Side-chain replacements in a minibinder against a caffeic acid 3-O-methyltransferase-like protein

The target was a caffeic acid 3-O-methyltransferase-like protein from Impatiens glandulifera, and the sequence used may represent one domain of it. All structures and binding effects described here came from computation, not experiment.

Target sequence: MAQANNDISLRIIEDKEEENRAYATQLLTSLSLPMTMQAAIDLNVFEIISKAGHGVMLSPLEIVSEIPCKNPIAHVMLERILKLLTSFNVLTTTTTNGEPRYGLAPVAKYFVKNEEGVSFAPFMTAFHDKVMVGSWYHLKKSVVEGGVLIQGTMTCSIEPC

Starting binder, 88 residues: GILAKILIAILILNLAALPPYLKSGSVSKEDQKRAFKHLKKFFENMAKITDDEEIKKKAKEMVKYMKENPDEPLEYVVKFLIKVLEEL

Co-folded model of the target and the binder:
Amino acid sequence: MAQANNDISLRIIEDKEEENRAYATQLLTSLSLPMTMQAAIDLNVFEIISKAGHGVMLSPLEIVSEIPCKNPIAHVMLERILKLLTSFNVLTTTTTNGEPRYGLAPVAKYFVKNEEGVSFAPFMTAFHDKVMVGSWYHLKKSVVEGGVLIQGTMTCSIEPC
Amino acid sequence: GILAKILIAILILNLAALPPYLKSGSVSKEDQKRAFKHLKKFFENMAKITDDEEIKKKAKEMVKYMKENPDEPLEYVVKFLIKVLEEL
Repeated sequence: MAQANNDISLRIIEDKEEENRAYATQLLTSLSLPMTMQAAIDLNVFEIISKAGHGVMLSPLEIVSEIPCKNPIAHVMLERILKLLTSFNVLTTTTTNGEPRYGLAPVAKYFVKNEEGVSFAPFMTAFHDKVMVGSWYHLKKSVVEGGVLIQGTMTCSIEPC
Repeated sequence: GILAKILIAILILNLAALPPYLKSGSVSKEDQKRAFKHLKKFFENMAKITDDEEIKKKAKEMVKYMKENPDEPLEYVVKFLIKVLEEL
């Protein structure tokens, strides 16, 4: 009884540490997934797969055939994108005759236009515009060197921290 | 709901960091025009998606401003957007 309770407590502590390490890894890499999502949005990947039909899964070559592209090996880099999105459960995968195929996971529907032509894609694209991304590099400077200029308000200059 | 408030909070922080970046002179007019277009689409999309009537009203206000001021320098647009967003 005492040994079994100790073993359960150790597993709970180890499970919590694994959860914290996984979360730390997600924080470390949290720019990569949205940027990869943005590339997929720009390449129309989610729409191409959706248009192929409900539950349909496509190979990288089949997806590339719908992308205006002159690169004869475009499917190589595309599949790297698809694999990352699959590892985060944005896409699903199956293997048919040794060839991987990719489909939409449930979350991907939010990045496909509905009947009204609406999706979450415009939110992603705004956040990942080069200018919007670039401003994040100035976040420390915004704290240390001054406040935000607001319409009709004062400009502040503060001492470095 | 809660998701919209999180998006708004992130957007306010992102926009608040823009004025010093824009003043640096390292952002081309082409990049500023593209960012303006993407921000306008962001709020057009917000107005369509949200069930919150106050957020919808503010999104429409920001879109109207941007449609009426298509050549406004991005720095001034950002300041207006922050002002409106912070009222939420």

The site was a largely helical stretch of the target from F120 to S142, with flanking loops at V118–S119 and G147–G152. It combined nonpolar side chains, including F123, F127, M132 and W136, with polar ones such as D129, K130 and S135. The binder met it mainly through helices 1 and 2. Each replacement was made in the working design, the best one up to that point, and compared with it. Residues numbered above 100 always belong to the target.

1. The first design carried I49M in binder helix 2, where isoleucine had packed against target V118, F120 and F123. The replacement was predicted to be tolerated, and I49 was retained. Methionine reached the same three residues, so a flexible nonpolar chain apparently served this patch as well as a branched one.

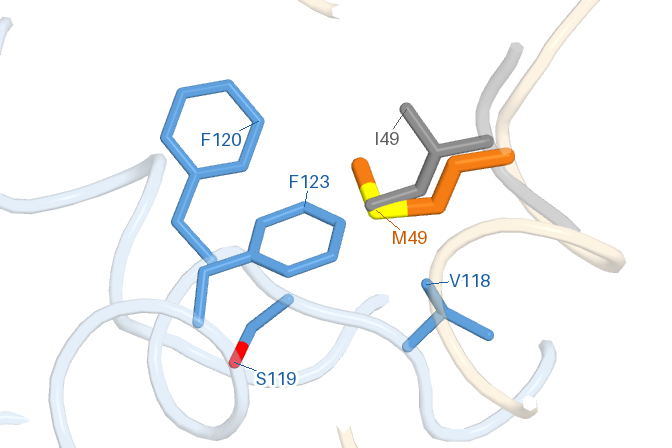
I49M beside target V118, F120 and F123, with the old side chain gray, the new one orange and target residues blue. Only one of the repeated predictions is pictured each time, with dashes for its possible hydrogen bonds; the description keeps to bonds found in a majority of the models.

2. K23F replaced a helix 1 lysine that had no stable contact with the target. Computed binding stayed about level, and the lysine was kept. Phenylalanine found no lasting partner either, which probably explains why exchanging a charge for an aromatic ring mattered so little.

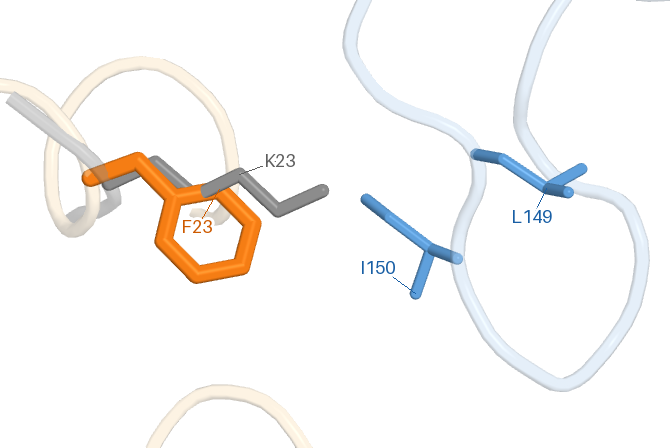
K23F with target L149 and I150.

3. L22N altered the neighbouring position, where leucine only grazed target V131. This design was predicted to bind more weakly and was set aside. Asparagine made no consistent target contact, binder L18 and Y21 both lost V131, and Y21 also lost G134, although new contacts appeared elsewhere. Leucine may have supported this end of helix 1, a role poorly suited to a polar residue with a low preference for helices.

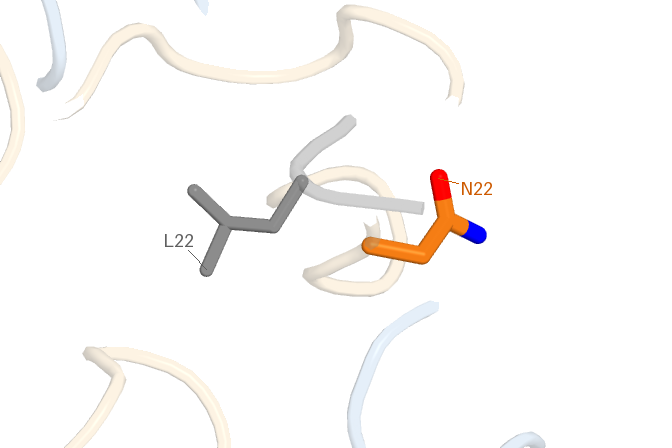
L22N, with the old binder overlaid on the new pose and no target residue near enough to draw.

4. R34E reversed the charge of a helix 2 residue that formed a salt bridge with target D129. By the score, the design was neither superior nor inferior, so R34 stayed. Glutamate made only marginal contact with D129, while binder D31 gained packing against target K130. The salt bridge seemed dispensable, perhaps because water weakens charge pairs at a protein surface.

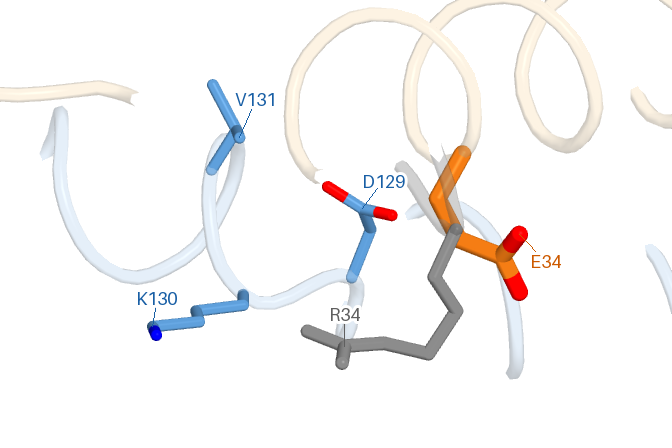
R34E with target D129, K130 and V131.

5. I49V shortened the isoleucine that lay against target V118, F120 and F123. Predicted binding was essentially unchanged, and the working design stood. Valine kept only the F123 contact. Together with the methionine result, this suggested that reaching V118 and F120 from this position added little.

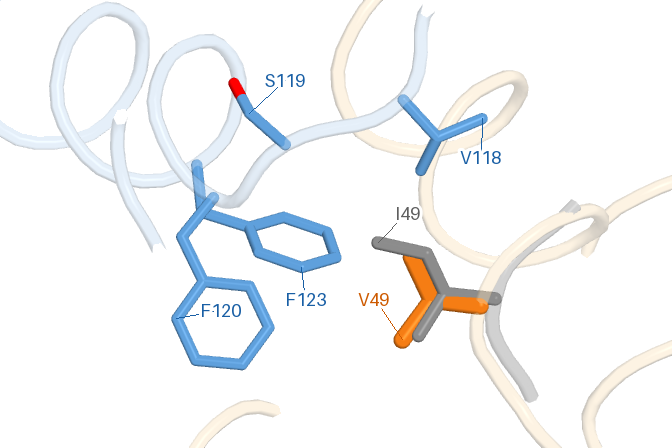
I49V beside target V118, S119, F120 and F123.

6. In helix 1, L11H replaced a leucine packed on target F127. Computed binding went down, and the replacement was dropped. Histidine still touched F127, but nearby binder N14 lost its hydrogen bond to target W136. A polar ring was probably a poorer match than leucine for this nonpolar surface, and it may also have disturbed its neighbour.

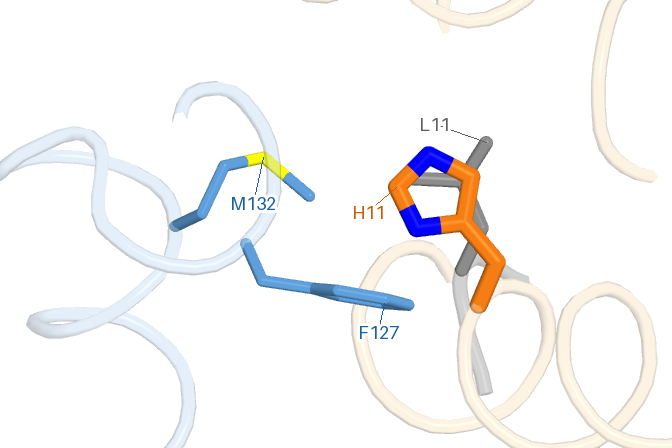
L11H with target F127 and M132.

7. A17L enlarged a helix 1 alanine whose only packing partner was target S135. The replacement was predicted to be advantageous, and this became the working design. Leucine kept S135 and extended to W136 and L139, probably burying nonpolar surface that a methyl group could not reach. The gain came despite the loss of a hydrogen bond from the binder N14 backbone to S135. Binder L3 also met target F120, but that contact had appeared in earlier designs without any overall benefit.

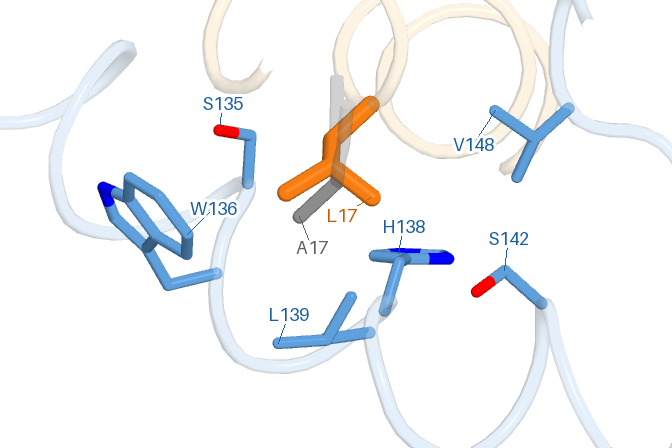
A17L among target S135, W136, H138 and L139.

8. P20M exchanged a helix 1 proline that rested on G147 in a target loop. It was predicted to be tolerated but was not carried forward. Methionine packed instead against target H138, K141 and S142. These partners were polar, so covering them may have offered less than covering W136 and L139 had.

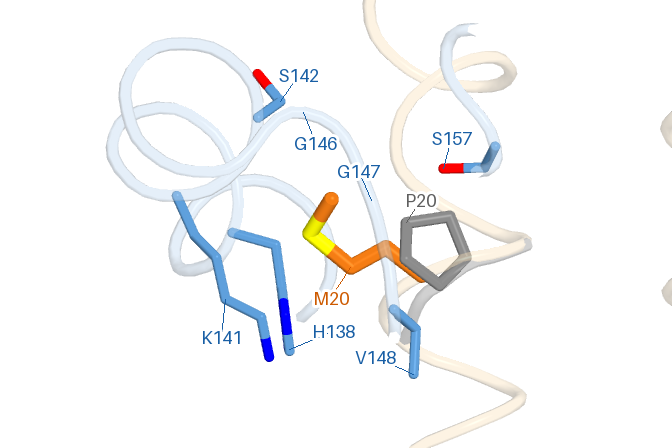
P20M near target H138, K141, S142 and G147, with the old binder overlaid on the new pose.

9. N14Y replaced a helix 1 asparagine that packed on target M132 and W136 and hydrogen-bonded to S135, W136 and the M132 backbone. The design was inferior by the score, and N14 remained. Tyrosine packed on F127, M132 and W136 but made none of those hydrogen bonds. Binder L13 also lost W136, and L15 lost M132. The compact amide likely satisfied polar groups within this otherwise nonpolar patch in a way that a bulky ring could not.

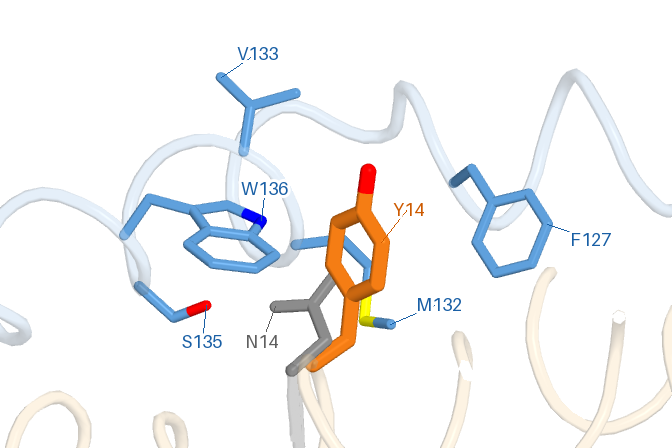
N14Y among target F127, M132, S135 and W136.

10. In helix 4, K79F replaced a lysine that just brushed target L149 in the working design. Computed binding hardly moved, and K79 was kept. Phenylalanine packed on L149, a chemically suitable partner, while binder L15 lost target M132. The new contact may have been too peripheral to help, or it may have been offset by that loss.

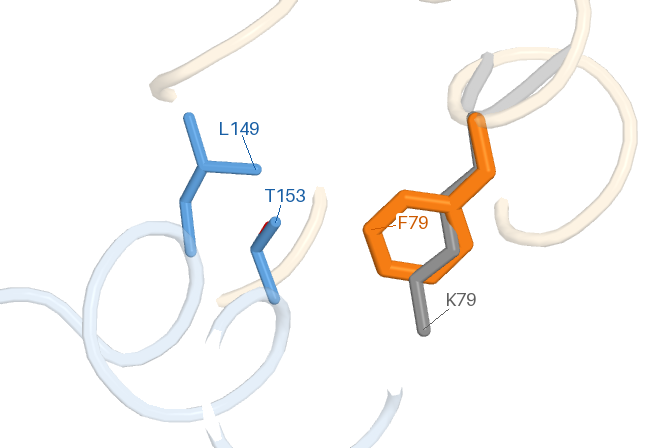
K79F near target L149 and T153, with the old binder overlaid on the new pose.

11. A16Q lengthened a helix 1 alanine that made only faint contact with target V148 and L149. This design was predicted to bind more tightly and became the working design, now carrying both L17 and Q16. Glutamine formed a hydrogen bond to the L149 backbone, although binder L7 lost target F127 and L15 lost M132. The longer side chain plausibly helped by bridging to the loop, where backbone groups are often free to accept a partner.

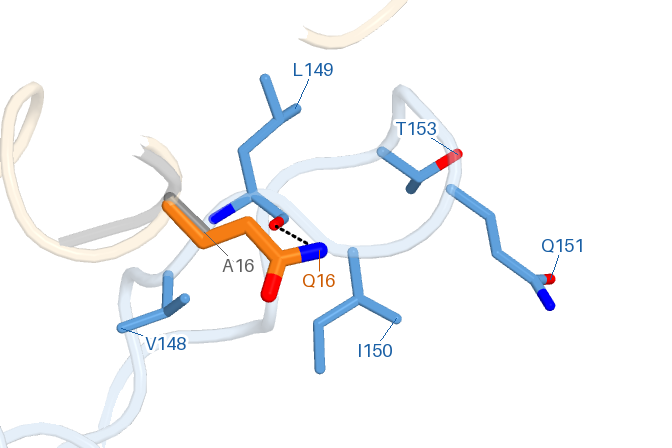
A16Q beside target V148, L149, I150 and Q151.

12. L11R put arginine in place of the leucine packed on target F127. The replacement was predicted to be severely damaging and was discarded. Arginine held no stable target contact, and the losses spread along helix 1: binder L3 left target F120, L7 left F123, and N14 no longer packed on M132, although L18 gained that residue. Following the smaller penalty for histidine, this suggested that the surface around F127 accommodated polarity poorly and a full charge worse still.

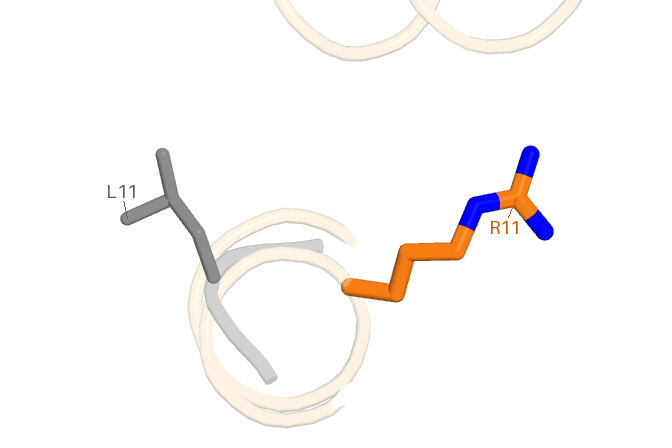
L11R, with the old binder overlaid on the new pose and no target residue within drawing range.

13. P20M was tried again, now alongside Q16, in a design where the proline lightly touched target H138, G147 and V148. Predicted binding remained about the same, so proline stayed. Methionine packed on H138, K141, S142 and G147, and a few packing contacts appeared elsewhere. However, binder Q16 and E86 lost their hydrogen bonds to the target backbone at L149 and Q151, respectively. Gains and losses may have cancelled, or neither may have counted for much.

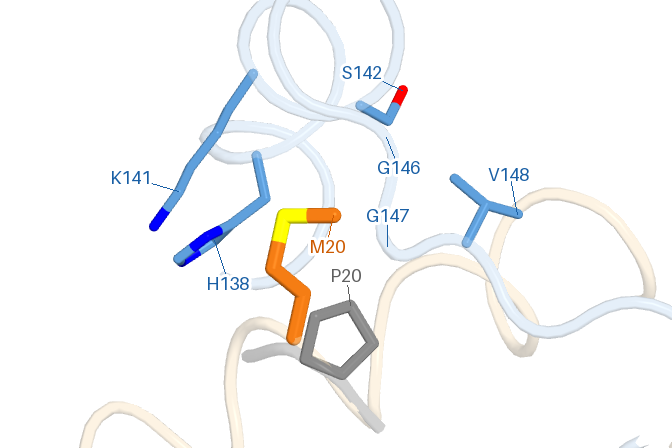
P20M with target H138, K141, S142 and G147.

14. L11M substituted methionine for the leucine against target F127. The replacement was predicted to be tolerated, with no advantage that would displace L11. Methionine kept F127 and also reached M132. Set beside the histidine and arginine results, this indicated that the position needed nonpolar character more than the exact shape of leucine.

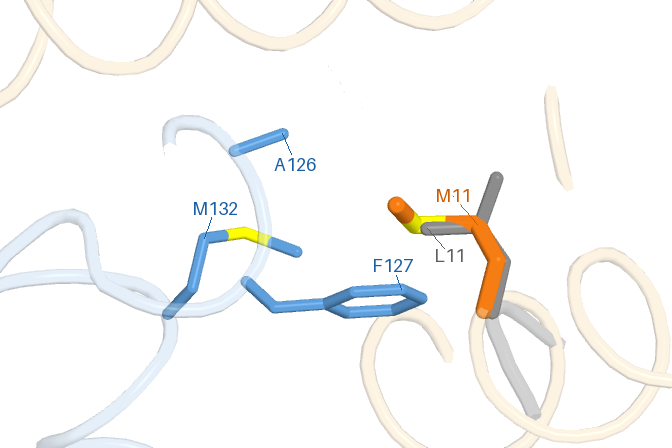
L11M with target A126, F127 and M132.

15. Y21H changed a helix 1 tyrosine that lay across target V131, G134, S135 and H138. The two designs were comparable by the score, and tyrosine was retained. Histidine preserved all four contacts and added a hydrogen bond to H138. Either ring seemed able to cover this partly polar surface, and the new bond may only have replaced one with water.

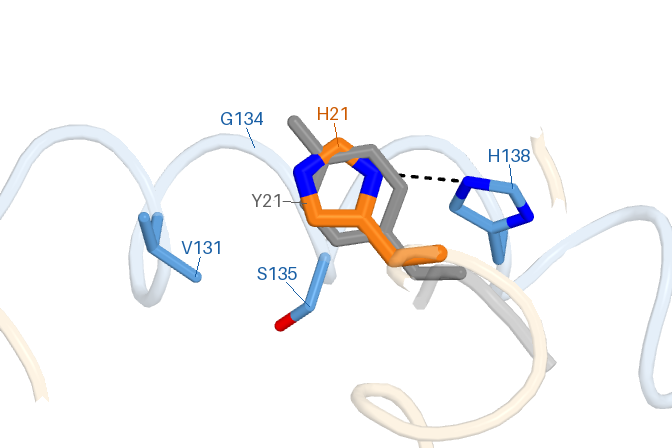
Y21H against target V131, G134, S135 and H138.

16. Q16I replaced the glutamine that hydrogen-bonded to the backbone of target L149. Computed binding showed no clear change, and Q16 stayed. Isoleucine packed on L149 without any hydrogen bond. The earlier gain over alanine therefore probably reflected reaching the loop, which either a polar or a nonpolar side chain could do.

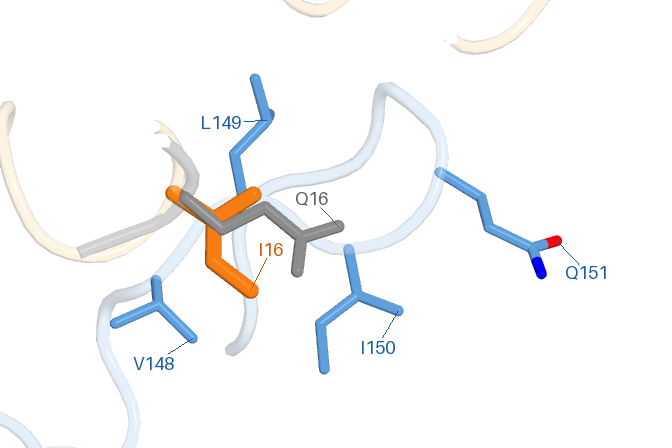
Q16I beside target V148, L149, I150 and Q151.

17. E86S shortened a helix 4 glutamate that packed on target Q151 and hydrogen-bonded to the backbone of Q151 and G152. It was predicted to be tolerated, and the working design was left as it was. Serine lost those bonds and scarcely reached Q151. Polar contacts at this edge of the interface apparently contributed little.

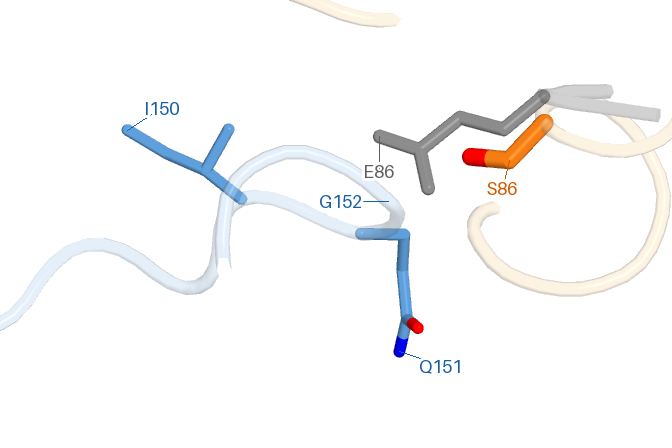
E86S with target I150, Q151 and G152.

The best design overall carried A17L and A16Q. It was predicted to bind more tightly than the starting binder, and its interface was modelled with confidence.

Final binder: GILAKILIAILILNLQLLPPYLKSGSVSKEDQKRAFKHLKKFFENMAKITDDEEIKKKAKEMVKYMKENPDEPLEYVVKFLIKVLEEL

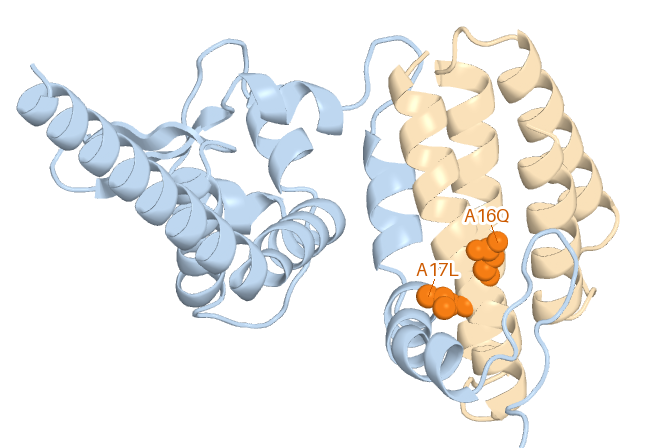
The final complex, with the target pale blue, the binder pale orange and the A16Q and A17L side chains as orange spheres.

For this target, the predictions favored a closely fitted helix 1. They called for leucine or methionine at binder position 11 against target F127, and asparagine at 14 to hydrogen-bond with S135, W136 and the M132 backbone. Leucine was preferred to alanine at 17, where it covered W136 and L139. Position 16 benefited from enough length to reach L149, with glutamine and isoleucine performing alike, and either tyrosine or histidine suited 21. In helix 2, binder H38, F42, N45 and M46 covered much of the target surface from S119 to D129, but their importance went untested.

The predictions argued against histidine and especially arginine at binder position 11, tyrosine at 14, and asparagine in place of L22, despite that leucine's minimal target contact. Positions 20, 23, 34, 49, 79 and 86 accepted the replacements tried, and adding or removing contacts there made little difference to computed binding.